Fitting a minibinder to an acyl-CoA thioesterase

A phenylalanine at the end of a strand marks this site on an acyl-CoA thioesterase from Alphaproteobacteria, offering both a ring to pack against and a backbone to pair with. Our starting binder has 72 residues.

Target: MTQVPFIHSRHIKWGDTDAALIAYTVRFFDYCMEAIEDWFREVCETDWYVLNMDRKTGTPFVNVNMDFFAPLTPRHRLNTHVLIEKLGTASLSFCLKGMRSDDVQAFEARFTCCFVNNQKMTPLSIPDDIRQKIEGYIQSGGGV

Starting binder: SDEDDAFASLFSPSDLKALKKLMKGFGPSEVIATLEVIDDDDDGPKKYRLNITFTYEDDDDDSSALFKAVDD

Folding the sequences together gives this model.
């Protein structure tokens, strides 16, 4: 049941908001992390916990760029479209587009991570099984 | 407007400092954050760009290895 491009959908909760009743900046980061984590589960058939605990593999982020266009409030559902911006030897860059349920784009972000041996924090080539699934996702229309 | 002011307040220096402190708790040794207004046209609401760079320290003083790997 993997839609391409993958869309992560959630409500914006009361607890996410500040005194002006809009979601805090850090919550936008959290929404993107949720979308990426669920993308790994659906597309790569793995998650961060399994990678770290069973495969000694981390995917620390090295850069995040986020363009903020409009606020998010509890009146909204957020639909985050997950696209692959770049697939490198050890690196993976996501392009995330946050769409409000009223068709306003709230954000666009680029998250870049690097696969590492999590004991040494040294770069690791993306494992072949994971690479093949990412390549299939891109070929199915999940690339920028 | 009140809505534009509320949105802008998400990017105040104090909010950015709090964000950097929180991000540093995730494991990087340093977090560098920069903010830019990318649409300051009075005809529409302001748009903002936040860039965050995460640096990881290791014992061999090879902290740039992850950035090199990002370039392929």
């Amino acid at each position: 049941m993997t839609q391409v491009p993958f869309i992560h959908s959630r409500h914006i909760k009361w607890g996410d908001t500040d005194a002006a009743l809009i979601a805090y900046t850090v919550r936008f980061f959290d929404y993107c992390m949720e979308a990426i984590e669920d993308w790994f589960r659906e597309v790569c058939e793995t998650d961060w916990y399994v990678l770290n605990m069973d495969r000694k593999t981390g995917t620390p982020f090295v850069n995040v760029n986020m363009d903020f266009f409009a606020p998010l409030t509890p009146r909204h559902r957020l639909n985050t479209h997950v696209l692959i911006e770049k697939l490198g030897t050890a690196s993976l860059s996501f392009c995330l587009k946050g769409m409000r349920s009223d068709d306003v784009q709230a954000f666009e972000a680029r998250f870049t991570c690097c696969f590492v041996n999590n004991q040494k924090m040294t770069p690791l080539s993306i494992p072949d099984d994971i690479r093949q699934k990412i390549e299939g996702y891109i070929q199915s229309g999940g690339g920028v | 407007s009140d809505e534009d002011d509320a949105f802008a307040s998400l990017f105040s220096p104090s909010d950015l400092k709090a964000l950097k402190k929180l991000m540093k708790g995730f494991g990087p040794s340093e977090v560098i954050a920069t903010l830019e207004v990318i649409d300051d046209d009075d005809d529409g609401p302001k748009k903002y760009r936040l860039n965050i760079t995460f640096t990881y320290e290791d014992d061999d003083d090879d902290s740039s290895a992850l950035f090199k790997a990002v370039d392929d």

All structures here, and all verdicts on whether binding rises, falls or holds, are computed rather than measured. Mutations are always in the binder, and each mutant is built on and compared with the current lead, the best design so far.

1. Q: Would mutating Ile38 to Lys hurt the binder's grip on the target? A: Yes, predicted binding weakens. Ile38, in the first strand, rests against target Asp67. Lysine could in principle pair with that acid, but it finds no lasting partner. The starting design remains the current lead.

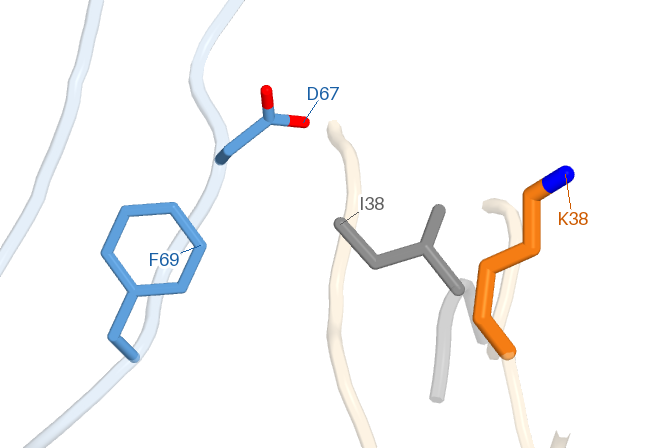
Ile38 to Lys beside target Asp67 and Phe69, with the old side chain gray, the new one orange and target residues blue. These views use one predicted model apiece and draw its polar contacts as dashes; the discussion ignores those that don't recur across predictions.

2. Q: Weaker or stronger: the binder with Ala65 to Lys? A: Neither, by prediction. Both side chains lean on target Pro123 from the third helix, so the extra length seems to add little. Alanine stays.

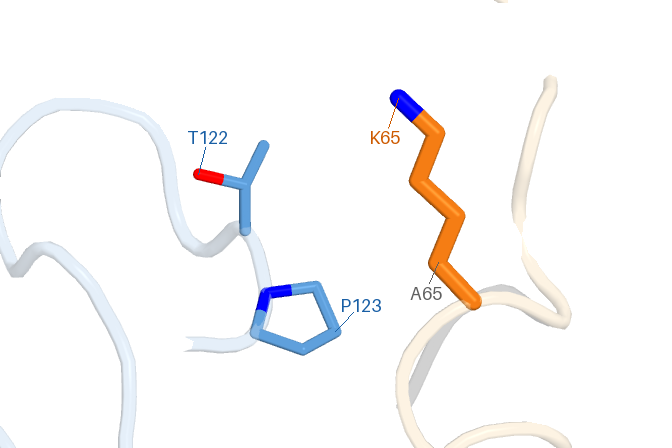
Ala65 to Lys beside target Thr122 and Pro123.

3. Q: Will the target be bound less tightly after Leu19 to Glu, Met23 to Trp and Lys47 to Glu? A: Yes, less tightly in the model. In the second helix, position 19 loses target Val26 and position 23 loses target Phe29, while binder Glu47 still meets target Phe69. Lost nonpolar packing is the likely cost, and the set is dropped.

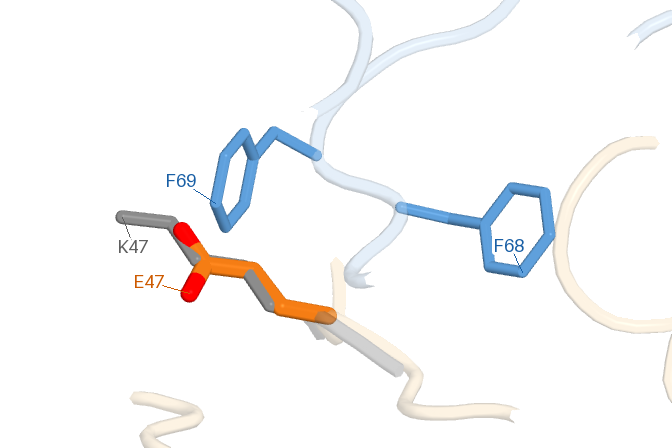
Lys47 to Glu beside target Phe68 and Phe69.

4. Q: Would Ala6 to Trp, Leu19 to Ile and Tyr56 to Val improve on the current lead? A: No, this is a large predicted setback. In the first helix, Trp6 takes over target Phe69, Ala70 and Pro71 from binder Phe7. Ile19 keeps target Val26 and adds Phe29, but the loop residue Val56 loses tyrosine's packing against target Pro60 and Met121 and its hydrogen bond to the target's Phe61 backbone.

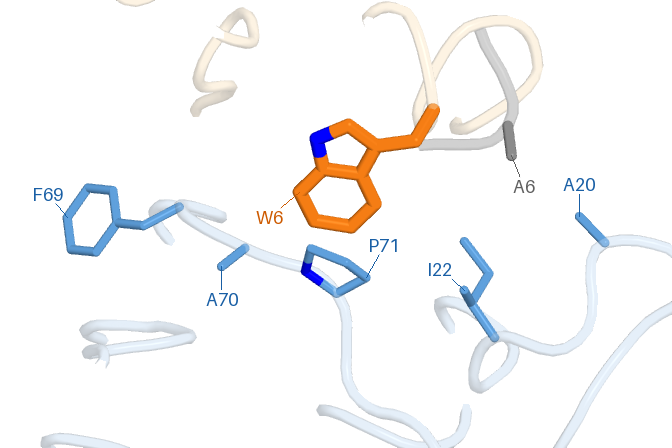
Ala6 to Trp beside target Phe69, Ala70 and Pro71.

5. Q: A quick check on Leu22 to Glu: gain, loss or wash? A: A predicted gain. This second-helix position still touches target Val26 and now forms a salt bridge with target Arg27. Glutamate probably suits the spot because its carbon stem can pack while its tip meets the charge. This mutant becomes the current lead.

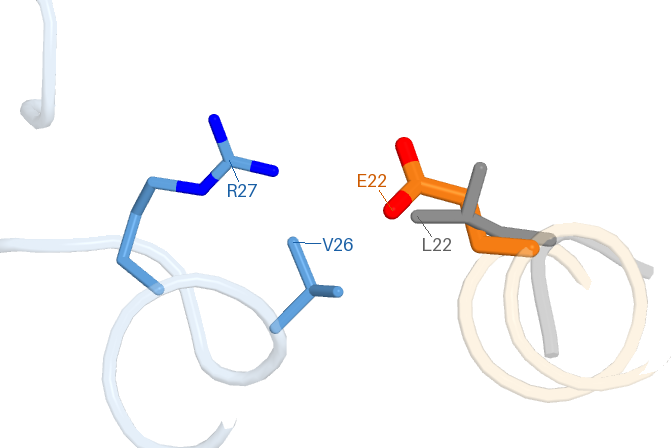
Leu22 to Glu beside target Val26 and Arg27.

6. Q: With Glu22 in place, does the binder attach better after Ala65 to Lys? A: No, it is expected to attach about as before. Lysine makes fuller contact with target Pro123, which alanine now only grazes, but the mutation is not kept.

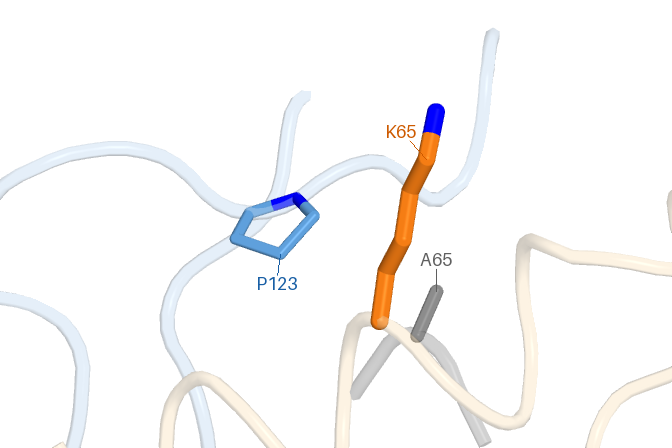
Ala65 to Lys beside target Pro123.

7. Q: Would Phe7 to Tyr hurt the binder's grip? A: Yes, modelled binding weakens. Phe7 lies against target Phe68, Phe69, Ala70 and Pro71. Tyrosine gains a hydrogen bond to the target's Ala70 backbone but leaves both phenylalanines, suggesting that aromatic packing is worth more here. Phe7 stays.

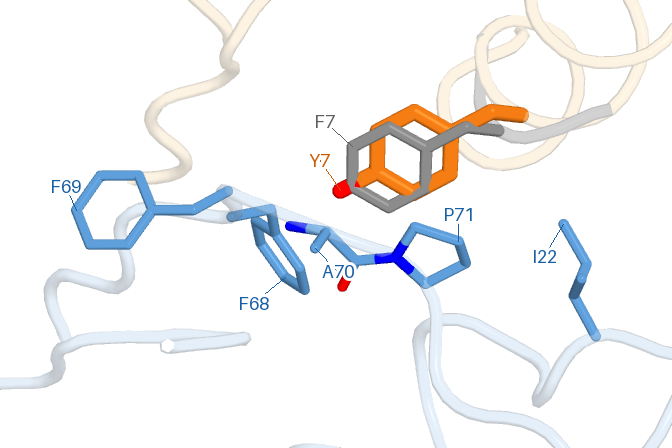
Phe7 to Tyr beside target Phe68, Phe69, Ala70 and Pro71.

8. Q: Weaker or stronger: the binder with Asp15 to Asn, Leu19 to Phe and Pro45 to Leu? A: Neither, as computed. Phe19 adds target Thr25 to the Val26 and Phe29 that leucine covers, so a ring seems tolerable. Asn15 has no stable partner, and Leu45 only brushes target Phe69 through Pro71. None is carried forward.

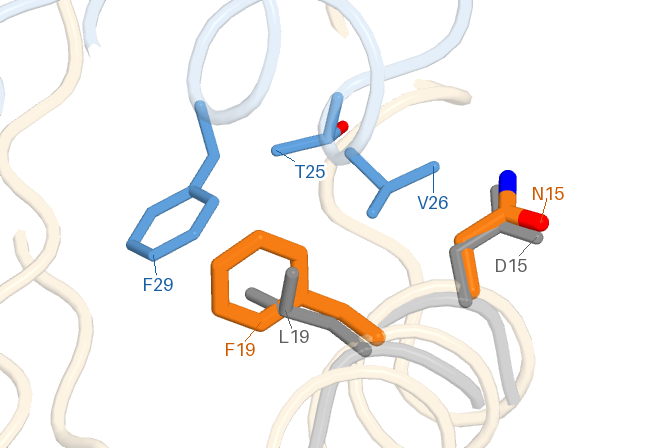
Leu19 to Phe and Asp15 to Asn, with target Thr25, Val26 and Phe29.

9. Q: Will the target be bound less tightly after Leu50 to Lys, Tyr56 to Lys and Ala65 to Phe? A: Yes, far less tightly, by prediction. The binder cannot be placed reliably, so there are no new contacts to read. Leu50, in the second strand, normally sits against target Phe29 and Phe68, where burying a charge is plausibly costly, though the other mutations may contribute.

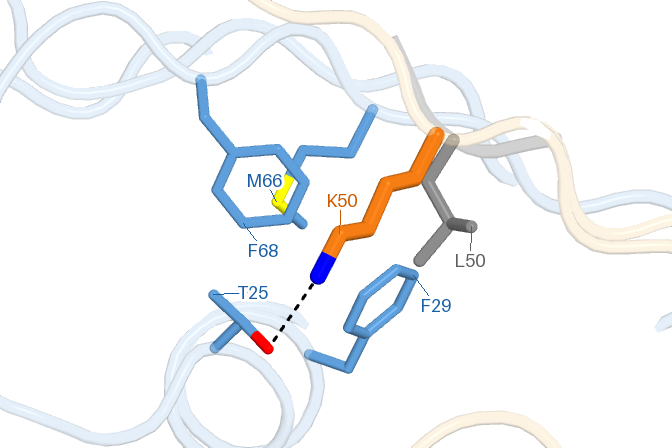
Leu50 to Lys with target Phe29, Met66 and Phe68.

10. Q: Would Leu50 to Phe improve on the current lead? A: No, it is a predicted setback. Backbone pairing with target Met66 and packing against Phe68 survive, but the ring trades target Phe29 for Thr25. Shape apparently matters as well as oiliness, and leucine stays.

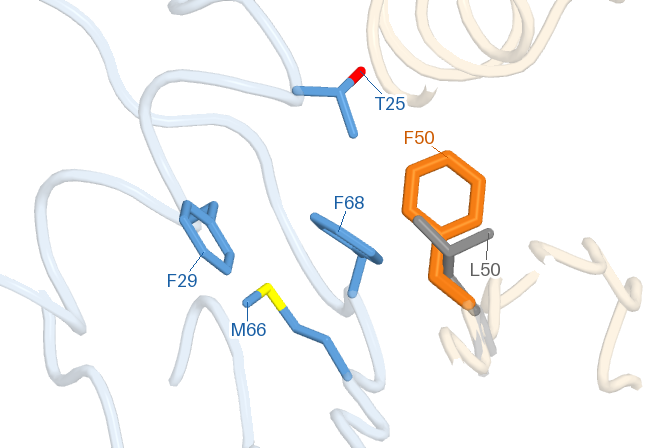
Leu50 to Phe beside target Thr25, Phe29, Met66 and Phe68.

11. Q: Gain, loss or wash for Glu3 to Val, Leu19 to Trp, Phe54 to Tyr and Tyr56 to Glu? A: A large computed loss. Val3 makes no lasting contact, while Trp19 spreads to target Met66 and Phe68 and hydrogen-bonds to target Thr25. In the second strand, Tyr54 loses target Asn63, Val64 and the backbone pairing with Val62, and binder Glu56 disengages. Those losses may outweigh tryptophan's wider reach.

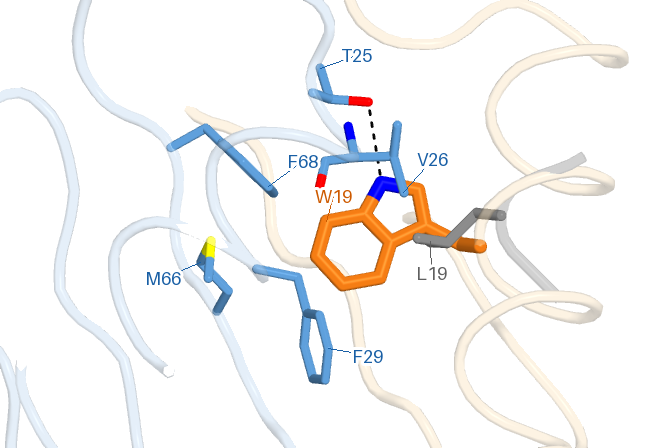
Leu19 to Trp beside target Thr25, Val26, Phe29, Met66 and Phe68.

12. Q: Does the binder attach better after Asp15 to Asn, Leu50 to Ile and Ala65 to Lys? A: Yes, it is predicted to. Ile50 keeps leucine's contacts, Lys65 rests on target Pro123, and binder Asn15 stays free. Binder Asn51 adds a hydrogen bond to target Asn65. Lys65 alone makes no clear difference, and neither other mutation is tested singly, so the credit goes to the set. All three enter the current lead.

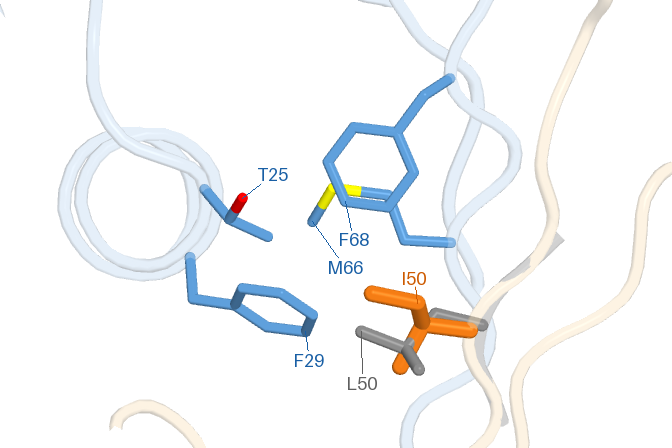
Leu50 to Ile beside target Phe29, Met66 and Phe68.

13. Q: Would Tyr48 to Val, Phe54 to Tyr and Tyr56 to Ile hurt the grip? A: Yes, expected binding falls sharply. Val48 preserves the backbone bond to target Phe68, but Tyr54 again loses its pairing with target Val62, and Ile56 lets go of target Pro60, Phe61 and Met121. The damage probably lies at this end of the strand.

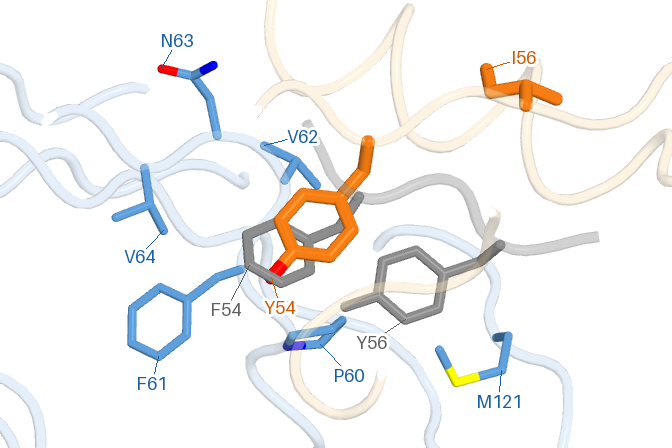
Phe54 to Tyr and Tyr56 to Ile, with target Pro60 through Val64 and Met121.

14. Q: Weaker or stronger: the binder with Leu10 to Met, Phe26 to Leu, Tyr48 to Phe and Ser64 to Glu? A: Stronger, in the model. In the first helix, Met10 keeps target Ile22 and adds packing against Thr25, Phe28 and Phe68, perhaps because its flexible chain reaches farther. Leu26 picks up target Met33, binder Phe48 keeps its backbone bond, and binder Glu64 has no regular partner. All four are carried forward, their separate shares unknown.

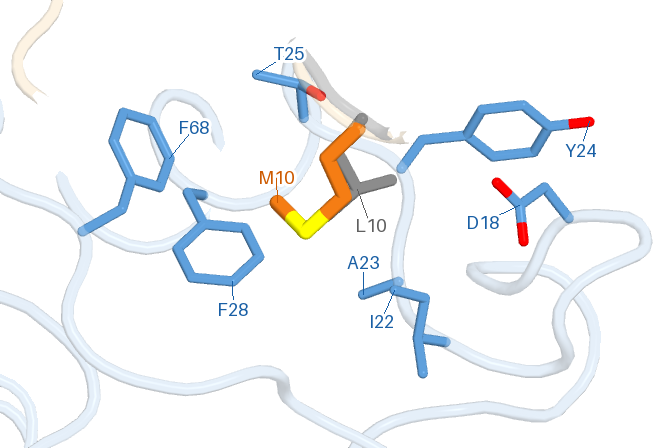
Leu10 to Met beside target Ile22, Thr25, Phe28 and Phe68.

15. Q: Will the target be bound less tightly after Lys47 to Ala, Phe54 to Tyr and Val70 to Leu? A: Yes, a looser hold is predicted. Ala47 still meets target Phe69, and Tyr54 keeps its backbone pairing but loses target Asn63. Leu70 trades target Ser91 for Val62 and adds a backbone hydrogen bond to target Lys86. These modest shifts do not clearly explain the decline.

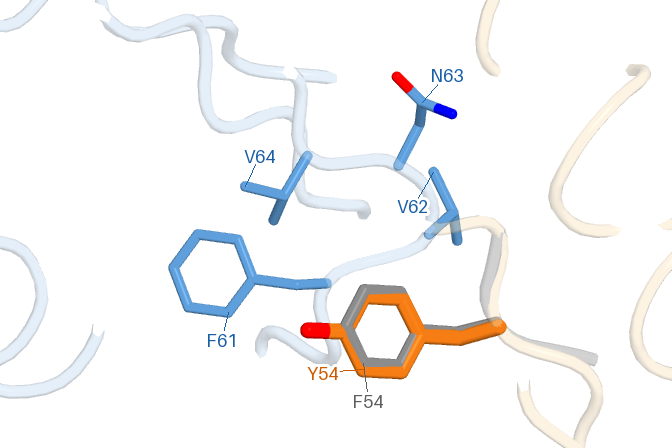
Phe54 to Tyr beside target Phe61 through Val64.

16. Q: Would Tyr56 to Trp, Asp59 to Glu and Phe67 to Gln improve on the current lead? A: Yes, it is a computed improvement. Trp56, like tyrosine an aromatic hydrogen-bond donor, retains target Pro60, Met121 and the bond to Phe61's backbone. Nearby, Glu59 gains packing and backbone pairing with target Lys120, while Gln67 mostly withdraws from target Val62. A better-seated loop may be the reason, and all three are kept.

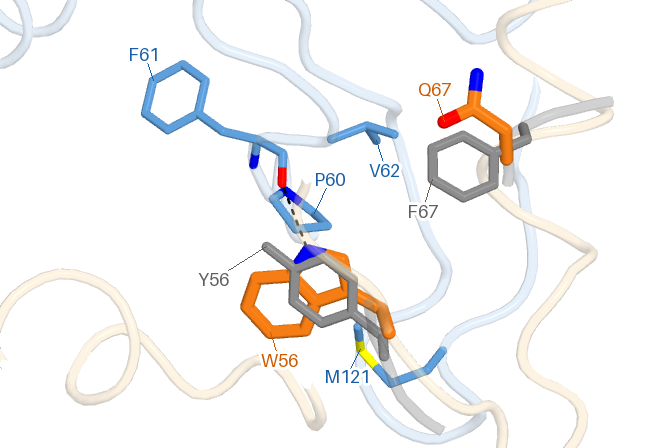
Tyr56 to Trp and Phe67 to Gln, with target Pro60, Phe61, Val62 and Met121.

17. Q: Gain, loss or wash for Phe7 to Tyr, Phe11 to His, Leu19 to His and Glu59 to Arg? A: A large predicted loss. Arg59 holds on to target Lys120, but positions 7, 11 and 19 all leave the patch around target Val26, Phe29 and Phe68. More polar side chains probably suit that oily surface poorly.

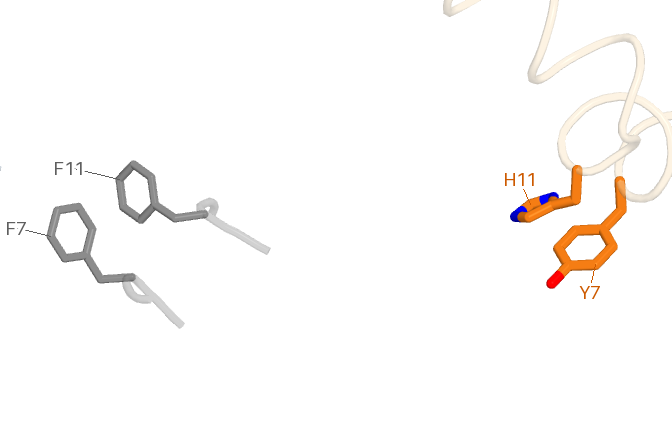
Phe7 to Tyr and Phe11 to His, with the old binder laid onto the new pose.

The best design is mutant 16, which also carries the mutations of mutants 5, 12 and 14 and is predicted to bind far better than the start.

Final binder: SDEDDAFASMFSPSNLKALKKEMKGLGPSEVIATLEVIDDDDDGPKKFRINITFTWEDEDDDSEKLQKAVDD

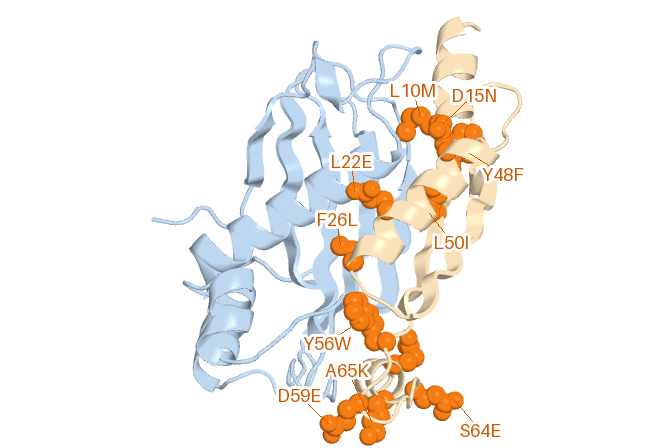
The final complex, with the target pale blue, the binder pale orange and side chains that differ from the start as orange spheres.

What does this target want? The predictions favor a binder strand, positions 48 to 54, paired with the backbone of target Val62, Val64, Met66 and Phe68. They prefer isoleucine or leucine at 50, phenylalanine at 54, and tryptophan or tyrosine just beyond at 56. On the helices, they favor nonpolar Phe7, Met10, Phe11 and Leu19 around target Phe68 and Phe29, with binder Leu66 against target Val62 and Pro123. Glutamate is favored at 22, although its salt bridge is absent from the final model.

The predictions argue against lysine at 38, tyrosine at 7 and phenylalanine at 50, each tested alone. Less certainly, since the evidence comes from combinations, they discourage tyrosine at 54, a charge at 50, polar residues at 11 and 19, and any loss of the ring at 56.